Interviewer: The starting design is a nanobody against a DUF503 domain-containing protein from Chloroflexota, with each chain numbered sequentially.

Target: MPIGSALVELEIPASNSLKDKRRVVKSVIARLRHRYNLAVAEVDSLDEWHRATIMLVTVANSSGYAHGLLEKAVDDLASWRLDCVIAAYEIEIW

Starting nanobody: QVQLVESGGGLVQVGGSLRLSCVVSGSVSNIIAVGWYRQAPGKRREMVADILPVGLTGYAGSVKGRFTISRDNAKKTSYLQMNNVKPEDTGVYYCRLSAEDEYWGQGTQVTVSS

Modelled complex:
Amino acid sequence: MPIGSALVELEIPASNSLKDKRRVVKSVIARLRHRYNLAVAEVDSLDEWHRATIMLVTVANSSGYAHGLLEKAVDDLASWRLDCVIAAYEIEIW
Amino acid sequence: QVQLVESGGGLVQVGGSLRLSCVVSGSVSNIIAVGWYRQAPGKRREMVADILPVGLTGYAGSVKGRFTISRDNAKKTSYLQMNNVKPEDTGVYYCRLSAEDEYWGQGTQVTVSS
């Protein structure tokens, strides 16, 4: 089944408010959507100032492509100089 | 031409430790990730651990804090250190290499006994 998901936990240490956190998360989501064929949303930790949980989802004609695309996207996110740090990630192929 | 060969599987007691190795032979360019996956009977293959070019590691929640992925690029080898193993860790463990294509090993059986 060529559907893949990545669950990514972010820390936003410089955030001083829920508004600050949401601005950072919005930027992350927009950049991921722009660079990749991904559906992206914040799915947990919605009320936390310094944490966000986002989910990336893609569909492809092979599980290898879906898997590799998610890994590339997480690696890119880790390398971007945004005001966040990846605390954890987990990839599933369905 | 590219082959991944796992080793180090076998029987291990609950609470014990085991180290899996995966050696890559052949030439691979533009590696995106190296990882370990497992499959228990009747279940889908699931991520256990993953390591990205930037050095970031990812783990399944069920193994976080107990398992550690590492790699030795000079030896073209990845490792999965399994500590404090549990019965639910039983399954076939596959190493995976993601590049322009994905490559899988043949799998090595890990069986956790009480």
């Amino acid at each position: 089944m060529p559907i893949g998901s990545a669950l990514v936990e972010l820390e936003i240490p410089a955030s001083n408010s829920l508004k600050d956190k949401r601005r950072v998360v919005k930027s992350v989501i927009a950049r991921l959507r722009h660079r990749y064929n991904l559906a992206v949303a914040e799915v947990d930790s919605l009320d936390e100032w310094h944490r966000a949980t986002i989910m990336l989802v893609t569909v492809a004609n092979s599980s290898g492509y879906a898997h590799g695309l998610l890994e590339k996207a997480v690696d890119d996110l880790a390398s971007w100089r945004l005001d966040c740090v990846i605390a954890a990630y987990e990839i599933e192929i369905w | 031409q590219v082959q991944l060969v796992e080793s180090g599987g076998g029987l291990v007691q609950v609470g014990g430790s085991l180290r899996l190795s995966c050696v890559v032979s052949g030439s691979v360019s533009n590696i995106i990730a190296v990882g370990w996956y497992r499959q228990a009977p009747g279940k889908r293959r699931e991520m256990v651990a993953d390591i990205l070019p930037v050095g970031l590691t990812g783990y399944a929640g069920s193994v976080k804090g107990r398992f550690t992925i590492s790699r030795d690029n000079a030896k073209k080898t990845s490792y999965l250190q399994m500590n404090n193993v549990k019965p639910e860790d039983t399954g076939v463990y596959y190493c995976r290499l993601s590049a322009e294509d994905e490559y899988w090993g043949q799998g090595t059986q890990v069986t956790v006994s009480s």

How does it sit?

Designer: It covers a target helix and the neighboring strand. The binder's CDR2 bridges them, with L52 against target E71, V74, D75 and Y89, while binder R96 in CDR3 forms a salt bridge with target E71. All structures here, and all verdicts on whether a swap helps binding, are computed rather than measured.

Interviewer: What happens when the binder takes T57->D, Y59->E, R96->P and E102->D?

Designer: The predicted effect is strongly negative, with no reliable placement on the target. Proline cannot replace R96's salt bridge or its hydrogen bond to target H67, though any of the swaps could contribute.

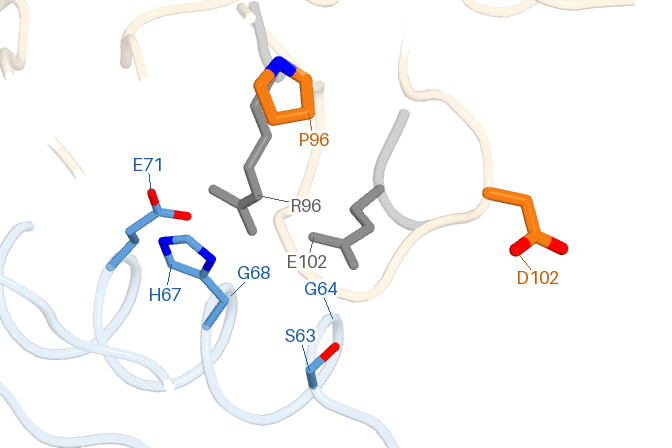
R96->P and E102->D overlaid on the earlier pose near target G64, H67 and E71, with old side chains gray, new ones orange and target residues blue. These views use one predicted model apiece and draw its polar contacts as dashes; the description keeps to bonds found in a majority of the models.

Interviewer: How about P53->H and L56->F?

Designer: The pair is predicted to be very damaging, leaving the pose uncertain. P53 rests against target D75, and L56 against target I86 and Y89. Larger rings may crowd these spots.

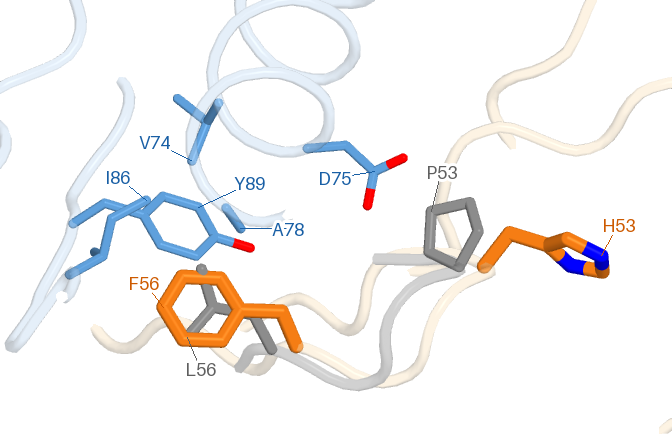
P53->H and L56->F overlaid on the earlier pose near target D75, I86 and Y89.

Interviewer: And P53->R with E100->F?

Designer: This too is predicted to be highly damaging. Arginine might complement target D75, but no dependable pose emerges. Binder E100 has no steady contact to lose, so the cause is unclear.

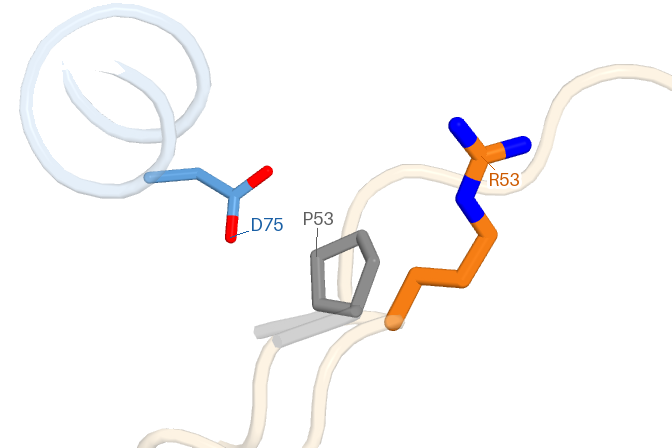
P53->R overlaid on the earlier pose beside target D75.

Interviewer: What do R96->Y and E102->H do?

Designer: They have a large negative predicted effect, and the placement becomes doubtful. Tyrosine lacks the charge to pair with target E71, a plausible cost, while histidine alters the residue touching target G64.

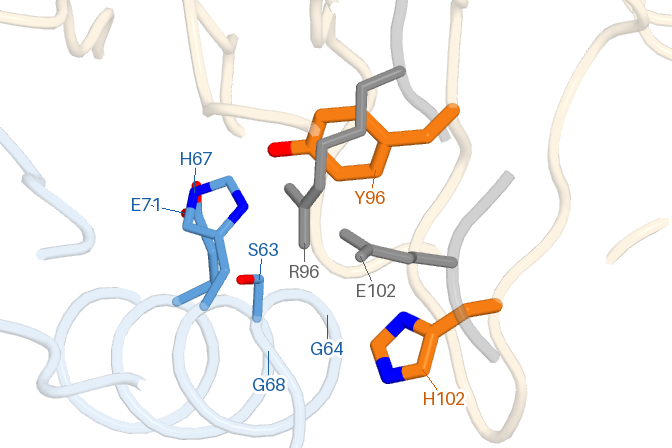
R96->Y and E102->H near target G64, H67 and E71.

Interviewer: What about V34->T, P53->N, V54->S and A99->S?

Designer: This set is predicted to be advantageous and becomes the running best. S54 keeps valine's backbone hydrogen bond to target D75 and adds a side-chain one, as a hydroxyl suits a carboxylate. That may explain the gain, though no swap is isolated. N53 only grazes target D75, binder positions 34 and 99 make no steady contact, and binder D50 stops pressing against target E71.

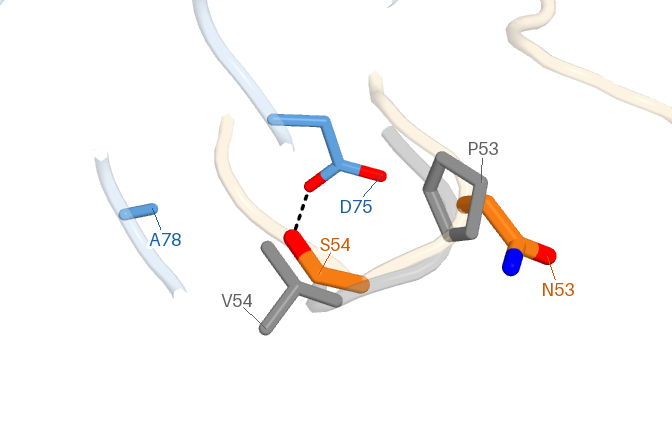
V54->S and P53->N near target D75 and A78.

Interviewer: Building on that, S29->D, N53->R, S54->T and S99->A?

Designer: The predicted effect is sharply negative. The binder adopts a different pose, where T54 has none of serine's bonds to target D75. R53 and A99 merely brush target Y65 and G68, respectively.

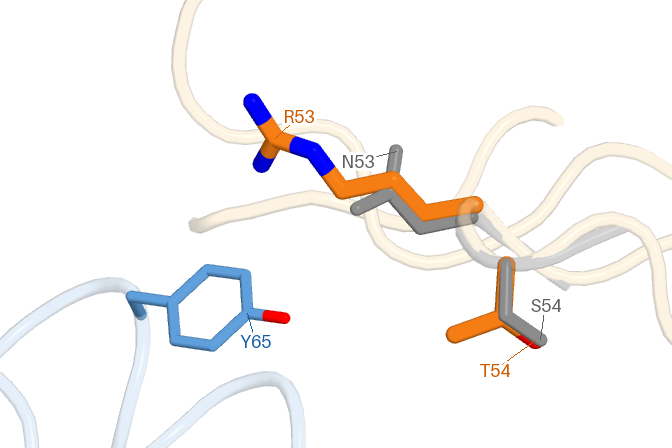
S54->T and N53->R near target Y65, with the old binder overlaid on the new pose.

Interviewer: How do L52->N and L56->A fare?

Designer: They are predicted to be severely damaging, with no trustworthy pose. The leucines cover a greasy patch formed by target V74, I86 and Y89, which polar asparagine and small alanine probably cover poorly.

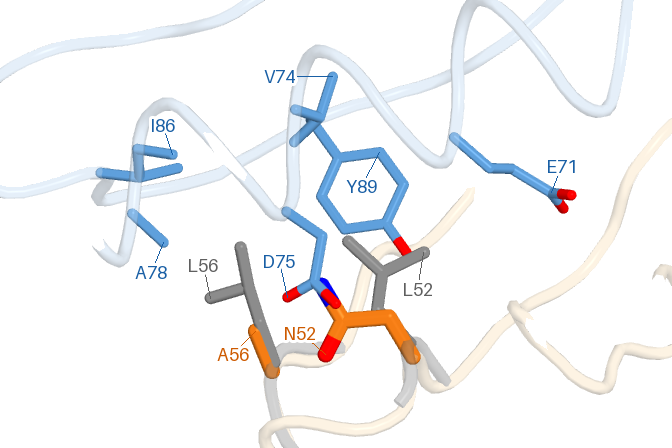
L52->N and L56->A overlaid on the earlier pose near target V74, I86 and Y89.

Interviewer: Suppose the swaps are A33->R, L52->Y, S98->K and E102->W?

Designer: The predicted effect is heavily negative, and the binder finds no settled position. A33, L52 and S98 all meet target E71. Positive charges might seem suitable there, but every replacement is larger, so crowding is possible.

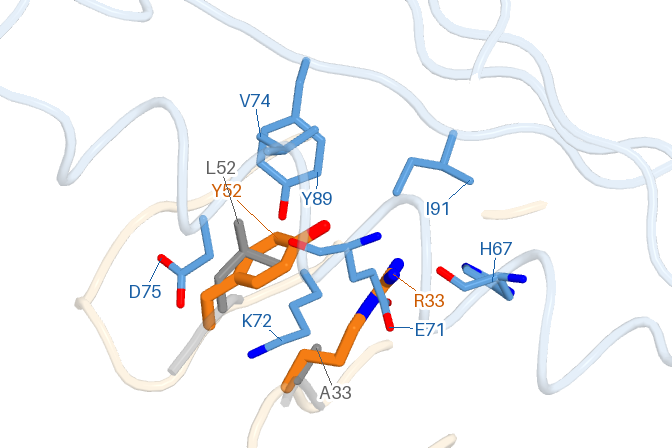
L52->Y and A33->R overlaid on the earlier pose near target E71, V74 and Y89.

Interviewer: And L52->A with Y59->F?

Designer: That trial is predicted to be very damaging, with the pose unresolved. Y59 bonds to target Y89 through its backbone, which phenylalanine retains, so suspicion falls more on losing leucine's bulk between helix and strand.

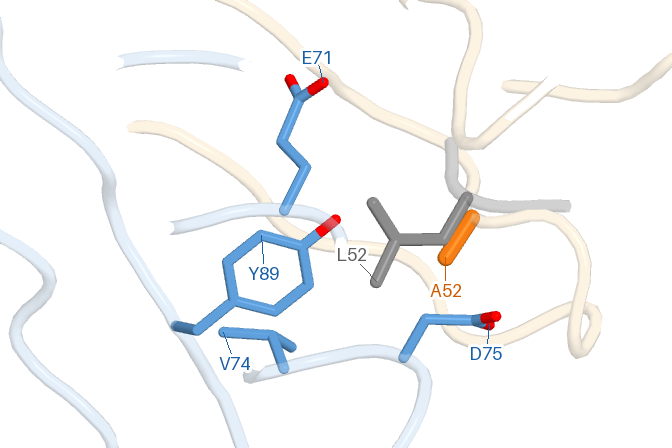
L52->A near target E71, V74, D75 and Y89.

Interviewer: What of A33->G, I51->F, L52->I and R96->S?

Designer: Their predicted effect is strongly negative, and no convincing complex forms. Isoleucine stays hydrophobic but branches differently from leucine. Shape may matter, though removing R96's salt bridge to target E71 could suffice.

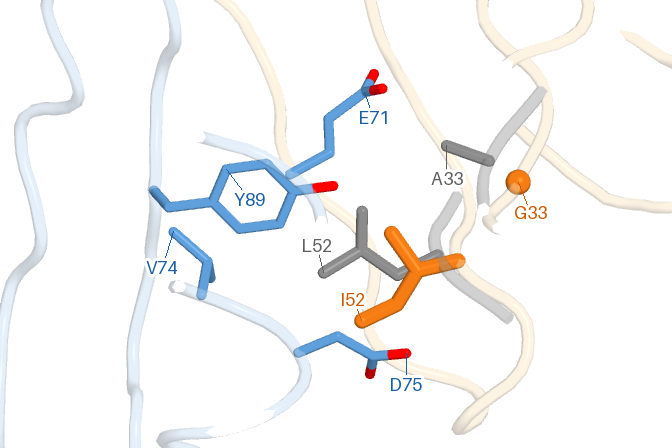
L52->I and A33->G overlaid on the earlier pose near target E71, V74 and Y89.

Interviewer: Now I32->Q, D50->M, L52->K and Y59->N?

Designer: These are predicted to do major damage, leaving the placement unreliable. Methionine cannot reproduce D50's side-chain hydrogen bond to target Y89, lysine brings charge toward target V74, and glutamine replaces a hydrophobic contact with target E71 and K72. Each could hurt.

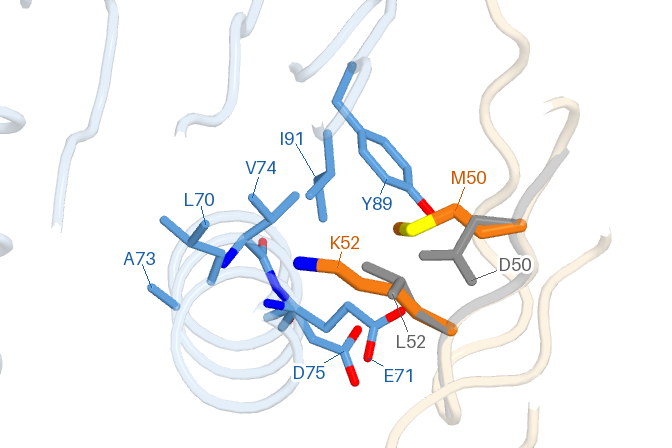
L52->K and D50->M overlaid on the earlier pose near target E71, V74 and Y89.

Interviewer: What follows from N53->K, S54->D, R96->I and S98->T?

Designer: The predicted effect is steeply negative, without a credible pose. Aspartate at 54 would likely repel target D75, and isoleucine at 96 cannot pair with target E71, to which S98 also bonds.

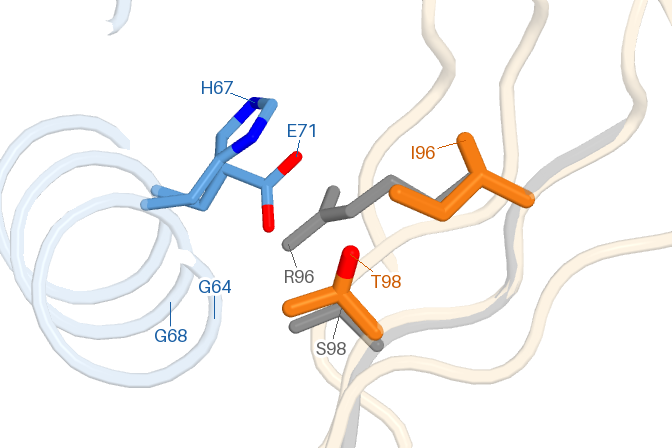
R96->I and S98->T overlaid on the earlier pose near target H67 and E71.

Interviewer: And N53->L, S54->R, L56->T and R96->V?

Designer: The combination is predicted to be highly damaging, with the pose in doubt. Any attraction between R54 and target D75 may be outweighed by losing R96's charge and L56's hydrophobic cover of target I86 and Y89.

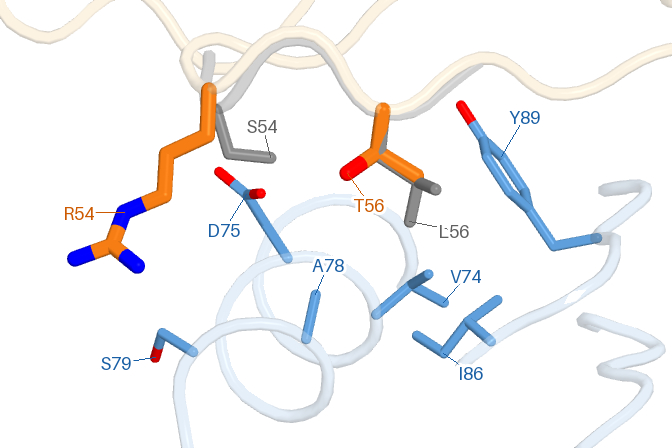
L56->T and S54->R overlaid on the earlier pose near target D75, I86 and Y89.

Interviewer: How about N30->D, N53->R, S54->V and S99->A?

Designer: The predicted effect is strongly negative. R53 gains a salt bridge to target D75, but V54 keeps only the backbone member of serine's hydrogen bonds there. Binder M47 and E102 lose contact with target E90 and G64, respectively, and binder D50 loses its backbone bond to target Y89. The new salt bridge apparently cannot compensate.

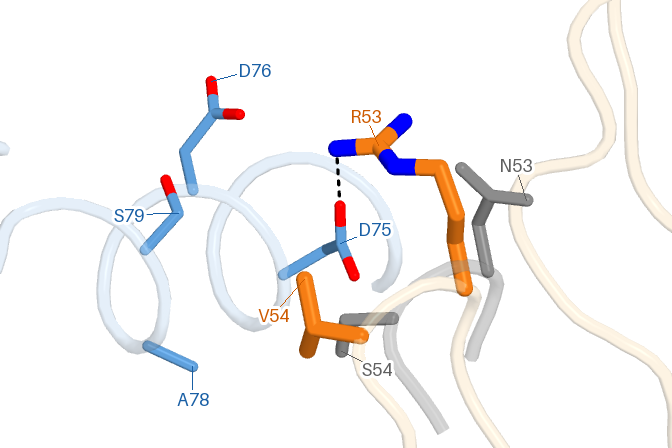
S54->V and N53->R near target D75 and A78.

Interviewer: What about L56->I and E102->N?

Designer: Both are modest changes, yet together they are predicted to be very damaging, with no firm placement. Isoleucine may fit target I86 and Y89 less well, or E102 may matter beyond touching target G64. The contacts don't settle it.

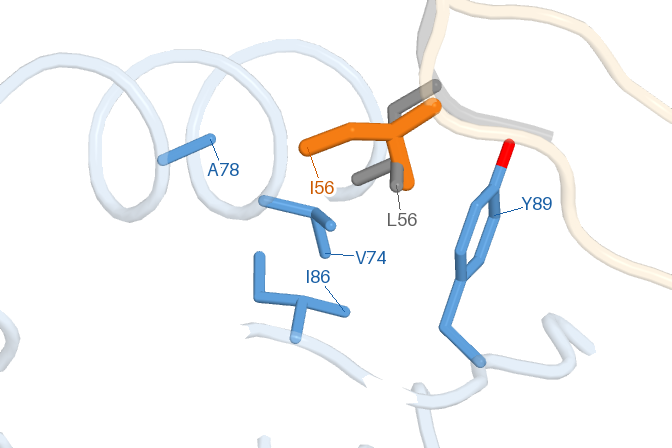
L56->I near target V74, I86 and Y89.

Interviewer: And D50->T with S99->A?

Designer: This pair is predicted to be advantageous and becomes the running best. Threonine keeps aspartate's backbone and side-chain hydrogen bonds to target Y89 while removing a negative charge near target E71. Binder L56 also gains a backbone bond to target Y89. Position 99 has no steady contact either way, so relief of repulsion is the likelier explanation, though unproven.

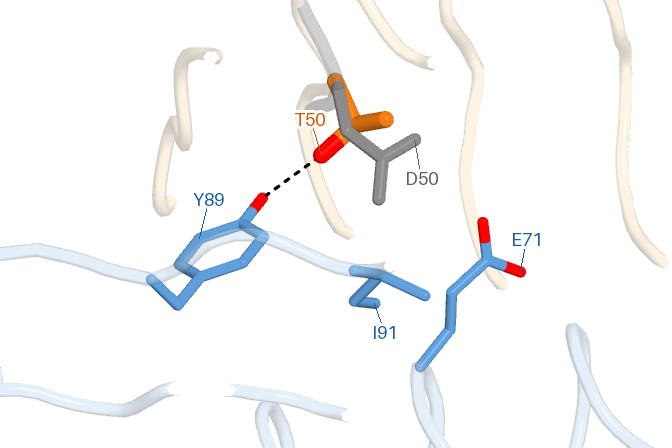
D50->T near target E71, Y89 and I91.

Interviewer: Which design is best overall?

Designer: That one, carrying V34->T, D50->T, P53->N and V54->S, with alanine restored at 99. It is predicted to be far better than the start, with a confidently modelled interface.

Final nanobody: QVQLVESGGGLVQVGGSLRLSCVVSGSVSNIIATGWYRQAPGKRREMVATILNSGLTGYAGSVKGRFTISRDNAKKTSYLQMNNVKPEDTGVYYCRLSAEDEYWGQGTQVTVSS

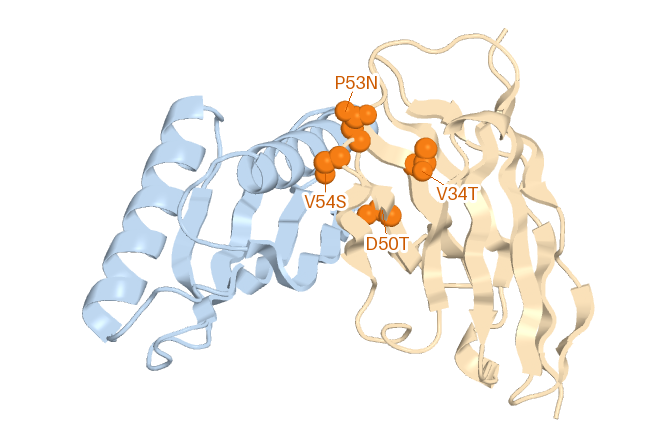
The final complex, with the target pale blue, the binder pale orange and side chains differing from the start as orange spheres.

Interviewer: So what does this target want from a binder?

Designer: The predictions favor leucines at binder positions 52 and 56 over target V74, I86 and Y89. Around target E71, they favor arginine at binder 96, serine at 98 and neutral threonine at 50, which bonds to target Y89. Target D75 appears to suit a small hydrogen-bond donor, serine, at binder 54. The binder's framework completes the interface, with Y37 against target H67, and R44 and M47 along the target strand.

They disfavor acids facing target E71 or D75, arginine at binder 53, and replacing either leucine or R96. Since every swap comes with others, these preferences remain inferences.